A minibinder against a bacterial tetratricopeptide repeat-containing protein

The surface that the binder covers on this bacterial tetratricopeptide repeat-containing protein runs from a loop bearing two adjacent histidines, across a patch of mixed acidic, polar and aliphatic side chains, to a hydrophobic helix end near the C-terminus. The binder is a helical miniprotein of 92 residues.

Target sequence: MKEEEYISEIKKRWPKHHESVEPTRETMDITLEALDKYPKSEKLWIIRGDLLQLVDYDDGLEINESEKCYRKAIAINPRSTEAYNELAHFLDVVMANPRKAKQYFEKVRLLKNA

Starting binder sequence: MNLRAGIEKLLNIRLKAAKEGKPVDNEEEDAAMIGVAEKVYDALKDSGPNLKQVAVDEVKKMIEEAEGLEKEILEKIVFDTKVGFFMYQRIR

Backbone model:
Amino acid sequence: MKEEEYISEIKKRWPKHHESVEPTRETMDITLEALDKYPKSEKLWIIRGDLLQLVDYDDGLEINESEKCYRKAIAINPRSTEAYNELAHFLDVVMANPRKAKQYFEKVRLLKNA
Amino acid sequence: MNLRAGIEKLLNIRLKAAKEGKPVDNEEEDAAMIGVAEKVYDALKDSGPNLKQVAVDEVKKMIEEAEGLEKEILEKIVFDTKVGFFMYQRIR
């Protein structure tokens, strides 16, 4: 299955607004299968990071995995405005660390102005 | 400090809609979901990481205390709390 087909399949399975249904384990496993085949896809890493914020597998331990996904996307593409923005928002609110988030928000601003 | 304030507001909006046999207004529901995250953040931003899980755990405690329709609605609010944090991040 091509990278864009994985992205499309995952997006079809994305929780619908107001349905109150968390991503299934099957959906999360599809993200792992996709990243096994396309380990250098910044988009797939960001998608998995976002989905991990919406599941409740291990009483919140998944937040560490979400952060790792965003940092992996940055390692693949150090100019990914989207990955820096997702990491910054995550650090700001979920991790309650606006000081640490500030550097990544600034990186987003610099990249948008370049 | 009331960790449940935003959760109670969202719960009450849904209880009212159920009693009236009407769907919840999408904009009112979105604002209430964001409000869960906002109120938890304002109350606990200095308490350390993973404020989302603190909010989720509080909803889970409310579920253990609840019965019937209230319990059913609270079970859906577990996920909606996570969505509320996801939305709040983007507007903060």

Each design makes substitutions in the template, the best binder so far, and replaces it only by outperforming it. All structures here are computed predictions, and every outcome is calculated from the predicted interface, not measured.

The first design is F79T/K82I, in the binder's fourth helix. Phe79 lies against target Pro15, Leu54 and the stretch from Ser20 to Pro23, while Lys82 pairs with target Glu22, touches Val55 and hydrogen-bonds to the Leu54 backbone. The modelled interaction gets much weaker. The variant cannot be placed reliably, so its contacts are unknown. Losing a broad aromatic surface, a complementary charge or both could be responsible.

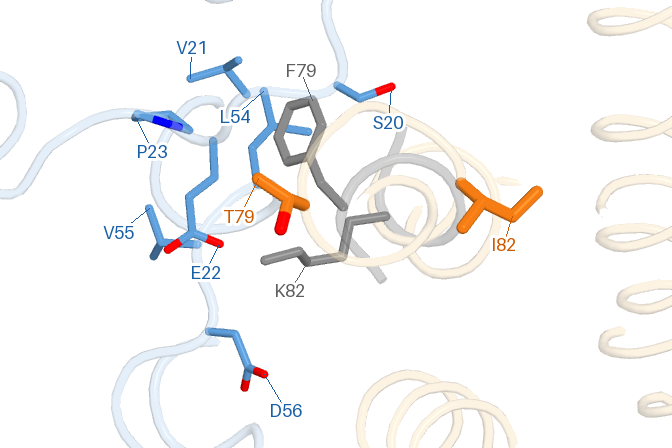
F79T/K82I is laid onto the template's pose near target Glu22, Pro23 and Leu54, with old side chains gray, new ones orange and target residues blue. Throughout, dashed lines are the polar contacts of just the one model drawn; the discussion ignores those that don't recur across predictions.

In R14H/N26A, the binder gives up Arg14 of its first helix, which grazes target Ser20, and Asn26 of its second, which rests on target His18. The result is a weaker modelled interaction. His14 finds no lasting partner, Ala26 hardly reaches target His18, and binder Glu29 stops packing against that ring. Poorer enclosure of the histidine is a plausible cause.

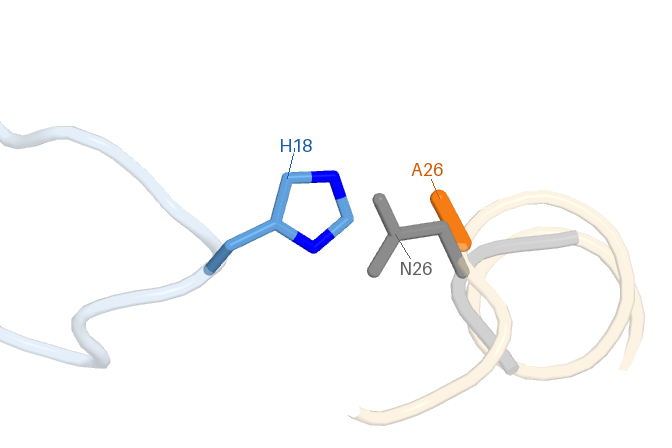
N26A is shown beside target His18.

Q53N/V78I alters binder Gln53, which meets target Gly60 from the third helix, and Val78, which brushes target Asp56 from the fourth. The modelled interaction weakens. Neither new residue holds a contact, and binder Phe79 and Phe86 slip off target Pro23 and Leu54, respectively. Peripheral changes may thus disturb packing nearer the centre.

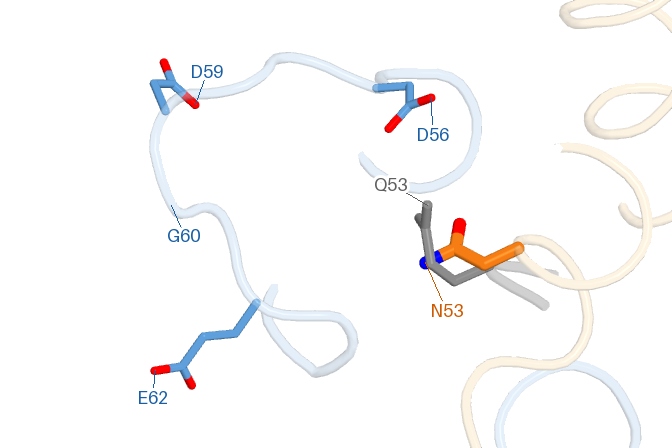
Q53N appears with target Asp56, Asp59, Gly60 and Glu62.

F86Y/Q89Y puts two tyrosines into the fourth helix. Binder Phe86 sits against target Asp50, Gln53 and Leu54, and binder Gln89 hydrogen-bonds to target Gln53 while leaning on His89 and Val93. This pair makes the modelled interaction weaker. Tyr89 keeps those contacts and adds a hydrogen bond to target Glu86, but Tyr86 retains only Asp50. The added bond apparently fails to repay the lost packing.

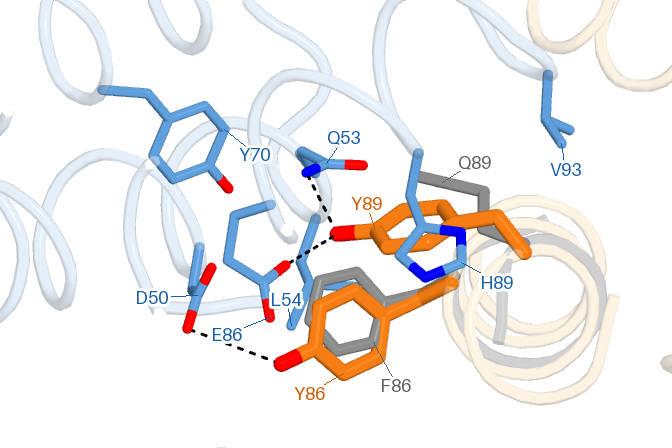
F86Y/Q89Y is drawn among target Asp50, Gln53, Leu54, Glu86, His89 and Val93.

F79L/R92G replaces the binder ring lying along the target's histidine loop, together with the terminal Arg92, which forms a salt bridge with target Asp92. The modelled interaction is far weaker, and no dependable binding arrangement emerges. Both designs lacking Phe79 behave this way, which suggests that smaller side chains cannot stand in for the ring, although each carries a second substitution.

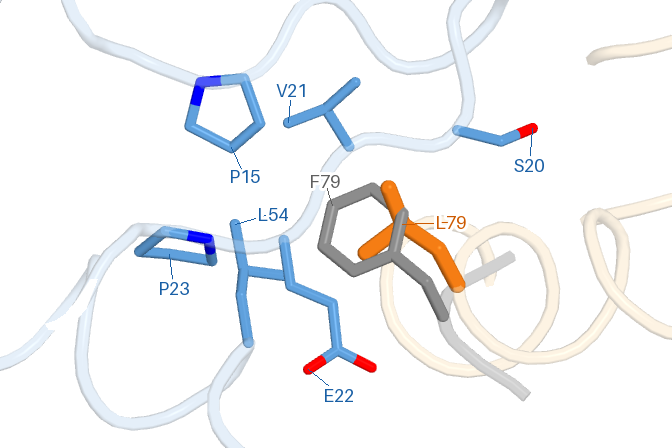
F79L is shown with target Pro15, Ser20 to Pro23, and Leu54.

E29L/R90K changes Glu29 in the second helix, which touches and hydrogen-bonds to target His18, and Arg90 in the fourth, which pairs with target Glu86. The modelled interaction gets stronger, and this design becomes the template. Leu29 lies against His18, and Lys90 preserves the salt bridge. Binder Arg14 now hydrogen-bonds to the backbone of target His17 and His18, and binder Val24 joins in around His18, although Lys82 loses target Glu22. A closer fit to the histidine loop may explain the gain, but neither substitution is tested alone.

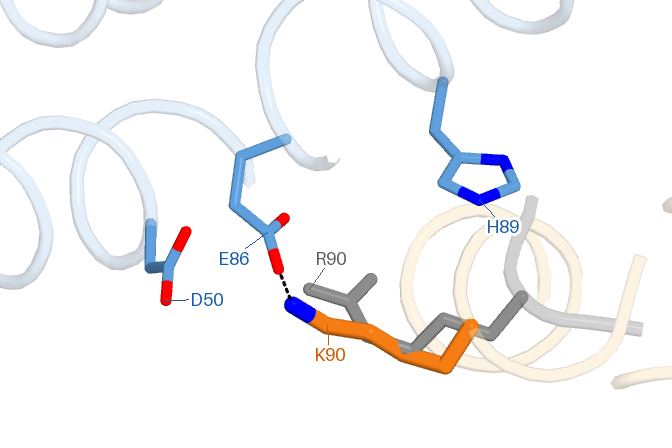
R90K appears beside target Asp50, Glu86 and His89.

N50Q/L51V lies where the binder's third helix begins. Both original residues make backbone hydrogen bonds with target Val94, with Asn50 also touching target Ile63 and Leu51 touching Ala96. The modelled interaction weakens sharply. Gln50 still reaches Ile63, but Val51 only skims the target and the backbone bonds disappear. Valine, branched close to the main chain, may distort this pairing, though the glutamine could also contribute.

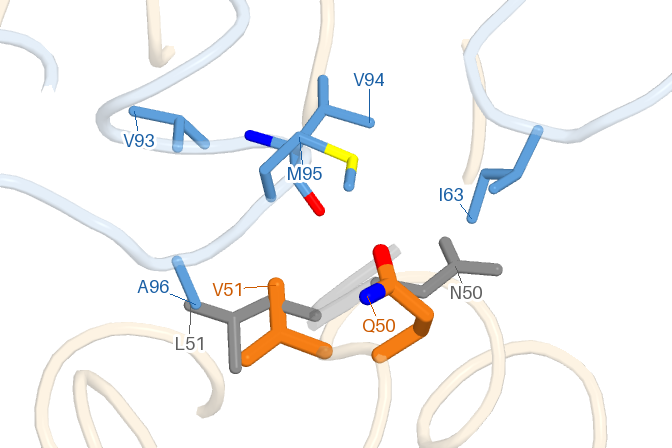
N50Q/L51V is shown with target Ile63 and Val93 to Ala96.

In the fourth helix, V83Q/Y88L replaces Val83, which contacts target His17, and Tyr88, which covers target Val93. A much weaker modelled interaction follows. Both new residues keep the same partners, while binder Asn26 and Asp30 lose hydrogen bonds to target His18. The longer, polar glutamine may crowd the histidine loop, but the contacts do not readily explain so large an effect.

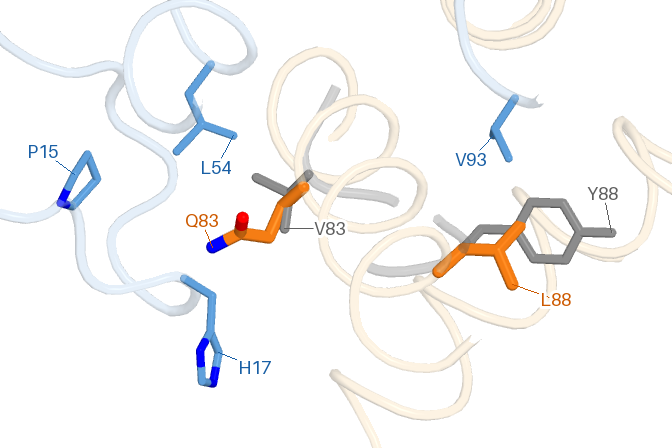
V83Q/Y88L is drawn with target Pro15, His17, Leu54 and Val93.

M33A/V83L changes two residues that meet target His17, Met33 from the second helix and Val83 from the fourth. The modelled interaction gets weaker. Ala33 makes only glancing contact with target His18, whereas Leu83 reaches both histidines. Binder Phe79 leaves His17, and binder Asn26 and Asp30 loosen their hold on His18, so the redistributed bulk may shift the loop.

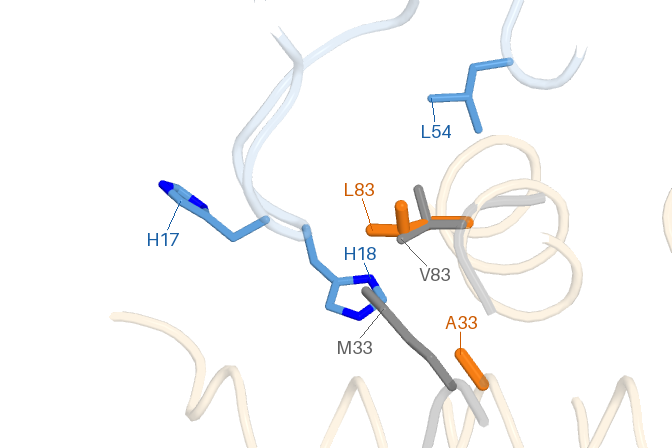
M33A/V83L appears near target His17, His18 and Leu54.

N26V is a single substitution of the binder asparagine that, in this template, both touches and hydrogen-bonds to target His18. It weakens the modelled interaction. Valine keeps the contact but cannot make the side-chain bond, and binder Val24 and Asp30 no longer pack against the ring. A small polar amide probably fits this cluster better than a branched hydrocarbon.

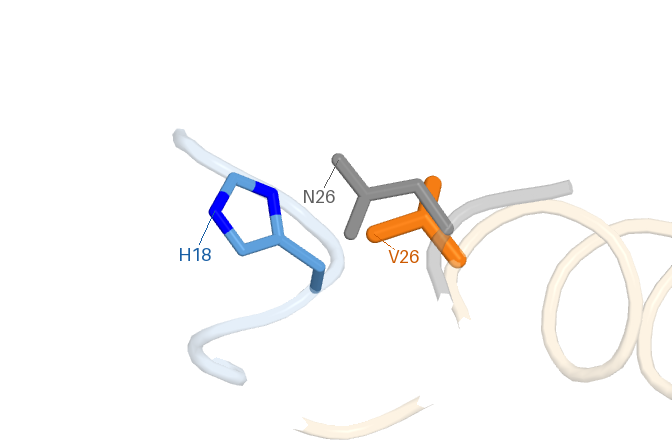
N26V is shown next to target His18.

K52R/V83A involves Lys52 of the third helix, which donates a hydrogen bond to the backbone of target Gln53, and Val83, the binder residue against target His17. The modelled interaction comes out weaker. Arg52 keeps the bond and adds packing, but Ala83 loses His17, and binder Val24 and Asn26 give up contacts with target His18. Alanine may be too small to support the loop, although an effect of the arginine cannot be excluded.

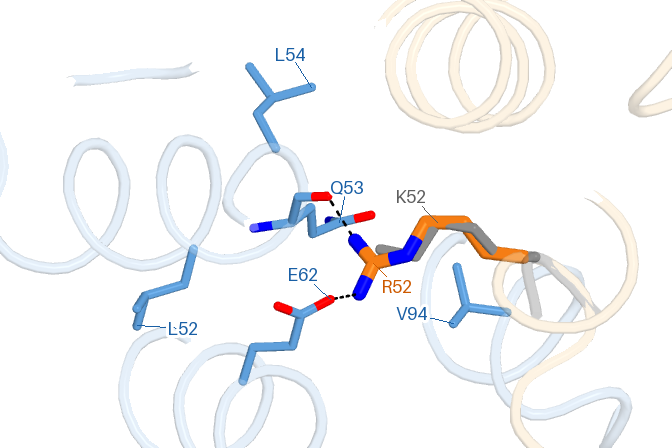
K52R is drawn with target Leu52, Gln53, Leu54, Glu62 and Val94.

V24Y/N26T exchanges two binder neighbours of target His18, the loop residue Val24 and the hydrogen-bonding Asn26. The modelled interaction is weaker than the template's. Tyr24 touches the histidine and bonds to its backbone, but Thr26 has no persistent contact, and binder Leu29 and Met33 come away from the histidines. The tyrosine's new bond seems insufficient to offset the disruption around it.

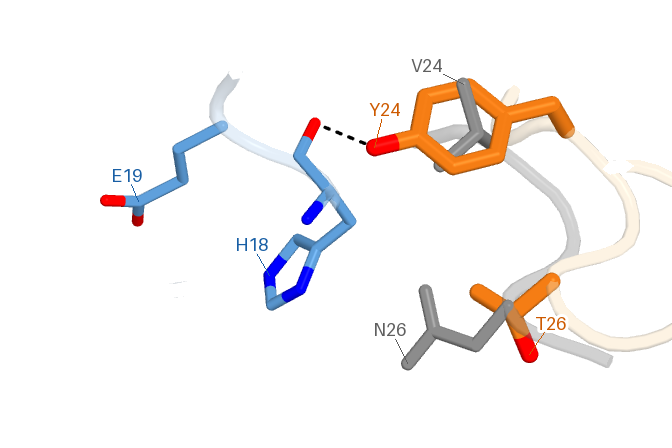
V24Y/N26T appears with target His18 and Glu19.

R14S/K76S shortens two basic side chains of the binder. Arg14 hydrogen-bonds to target Ser20 and the backbone of His17 and His18, and Lys76, in the fourth helix, rests against the same serine. The modelled interaction becomes far weaker. Neither new serine keeps hold of the target, most likely because both are too short to span the gap to the loop.

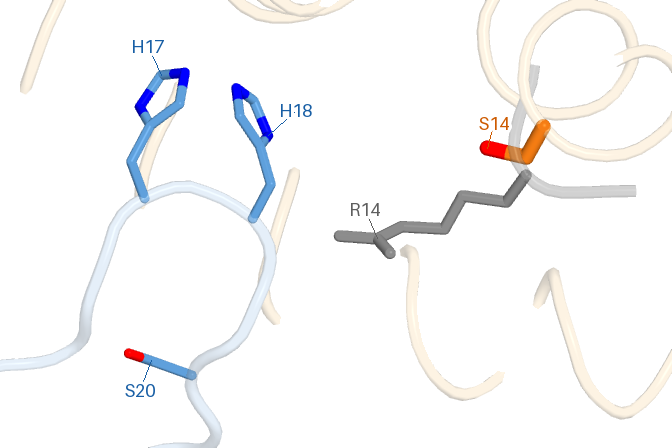
R14S is shown with target His17, His18 and Ser20.

M33A/K52Q trims binder Met33, which lies on target His17, and neutralizes binder Lys52, which bonds to the backbone of target Gln53. The modelled interaction strengthens, and both substitutions enter the template. Ala33 has no stable contact, while Gln52 keeps the hydrogen bond, which evidently needs no charge. Elsewhere, binder Lys60 pairs with target Asp56 and Phe79 regains target Pro15, though Asn26 loses its bond to target His18. The gain may reflect a resettling of the interface, since the new side chains' own contacts do not explain it.

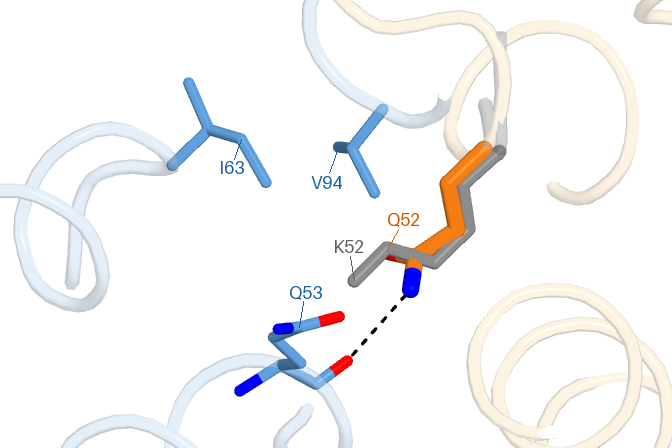
K52Q is drawn beside target Gln53, Ile63 and Val94.

K82L/F86Y faces the middle of the site. Binder Lys82 now lies along target Leu54 and Val55, bonding to the latter's backbone, and Phe86 covers target Asp50, Gln53 and Leu54. The modelled interaction weakens greatly. Leu82 contacts target Val93 instead, and Tyr86 loses Asp50. Lysine offers both a hydrocarbon stem and a hydrogen-bonding tip, and losing the tip probably adds to any cost of the tyrosine.

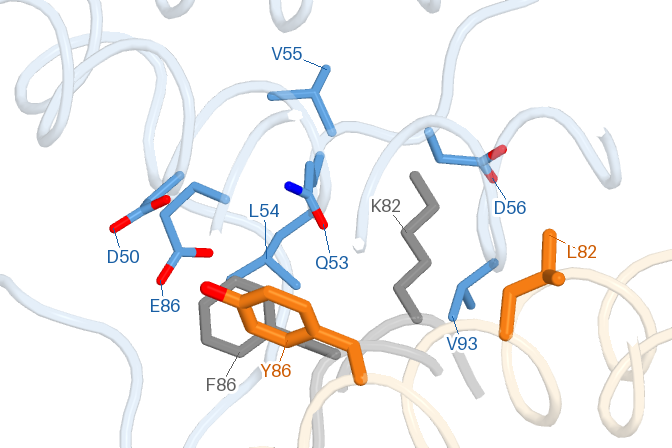
K82L/F86Y appears among target Asp50, Gln53 to Asp56, and Val93.

P49L changes the loop before the binder's third helix, where Pro49 lightly brushes target Val94 and Met95. The modelled interaction gets stronger, making this design the template. Leu49 itself scarcely meets the target, but binder Gly48 gains a backbone hydrogen bond with target Ala96, and Asp46 settles against target Pro98, while binder Asn50 lets go of target Ile63 and Val94. Removing proline's constraint probably lets the loop follow the target backbone more comfortably.

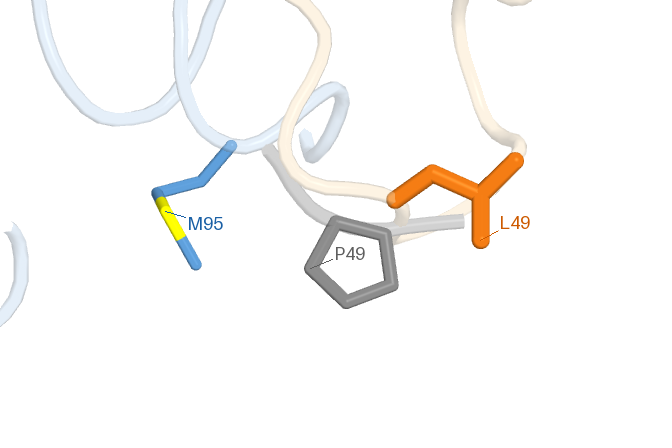
P49L is shown near target Met95.

N26Q/F86Y lengthens binder Asn26, which touches target His18, and adds a hydroxyl to binder Phe86, over target Asp50, Gln53 and Leu54. The modelled interaction gets weaker. Gln26 hydrogen-bonds to His18 and Tyr86 to Asp50, yet the tyrosine leaves Gln53, and binder Arg14, Leu29 and Asp30 lose interactions with His18. The new bonds appear to come at the expense of existing contacts.

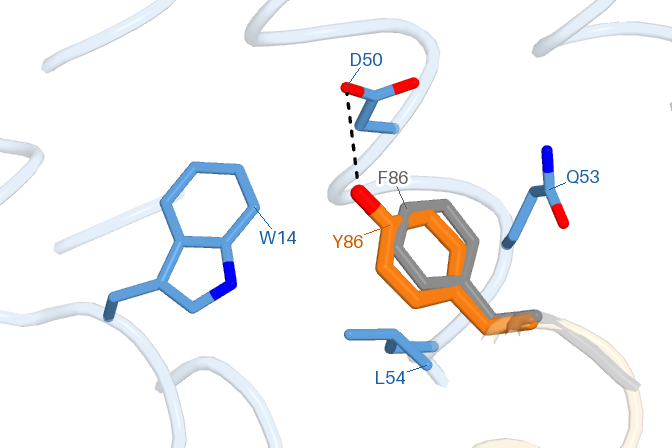
F86Y is drawn with target Trp14, Asp50, Gln53 and Leu54.

The best design overall carries E29L/M33A/P49L/K52Q/R90K. Its interface is predicted with confidence, and its modelled interaction is much stronger than that of the starting binder.

Final binder sequence: MNLRAGIEKLLNIRLKAAKEGKPVDNEELDAAAIGVAEKVYDALKDSGLNLQQVAVDEVKKMIEEAEGLEKEILEKIVFDTKVGFFMYQKIR

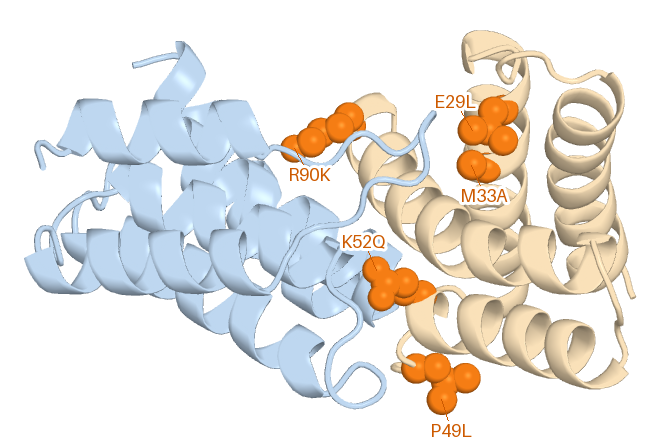
The whole final complex shows the target in pale blue and the binder in pale orange, with side chains that differ from the start as orange spheres.

At the target's histidine loop, the predictions favor a binder that surrounds His17 and His18 with a mixture of polar and nonpolar groups. On the binder, this means a long donor such as Arg14 to reach the loop backbone, compact polar residues at 26 and 30, aliphatic ones at 24 and 29, a valine-sized residue at 83 and the broad ring of Phe79. In the middle of the site, they favor binder Phe86 over target Leu54, Lys82 beside target Val55 and Asp56, and hydrogen-bonding glutamines at 52 and 89 for target Gln53. Toward the target's C-terminus, they favor binder Tyr88 on target Val93, basic residues at 90 and 92 opposite target Glu86 and Asp92, and Leu51 with a proline-free loop before it, pairing with the backbone of target Val94 and Ala96.

The predictions disfavor shortening binder residues 14 or 79, making 82 purely hydrophobic, resizing 83, placing tyrosine at 86, or putting valine at 26 or 51. Only N26V and P49L are tested singly, so the other preferences are inferred from paired substitutions and modelled contacts. Across this surface, an added hydrogen bond is not expected to help when it displaces the packing and bonds around it.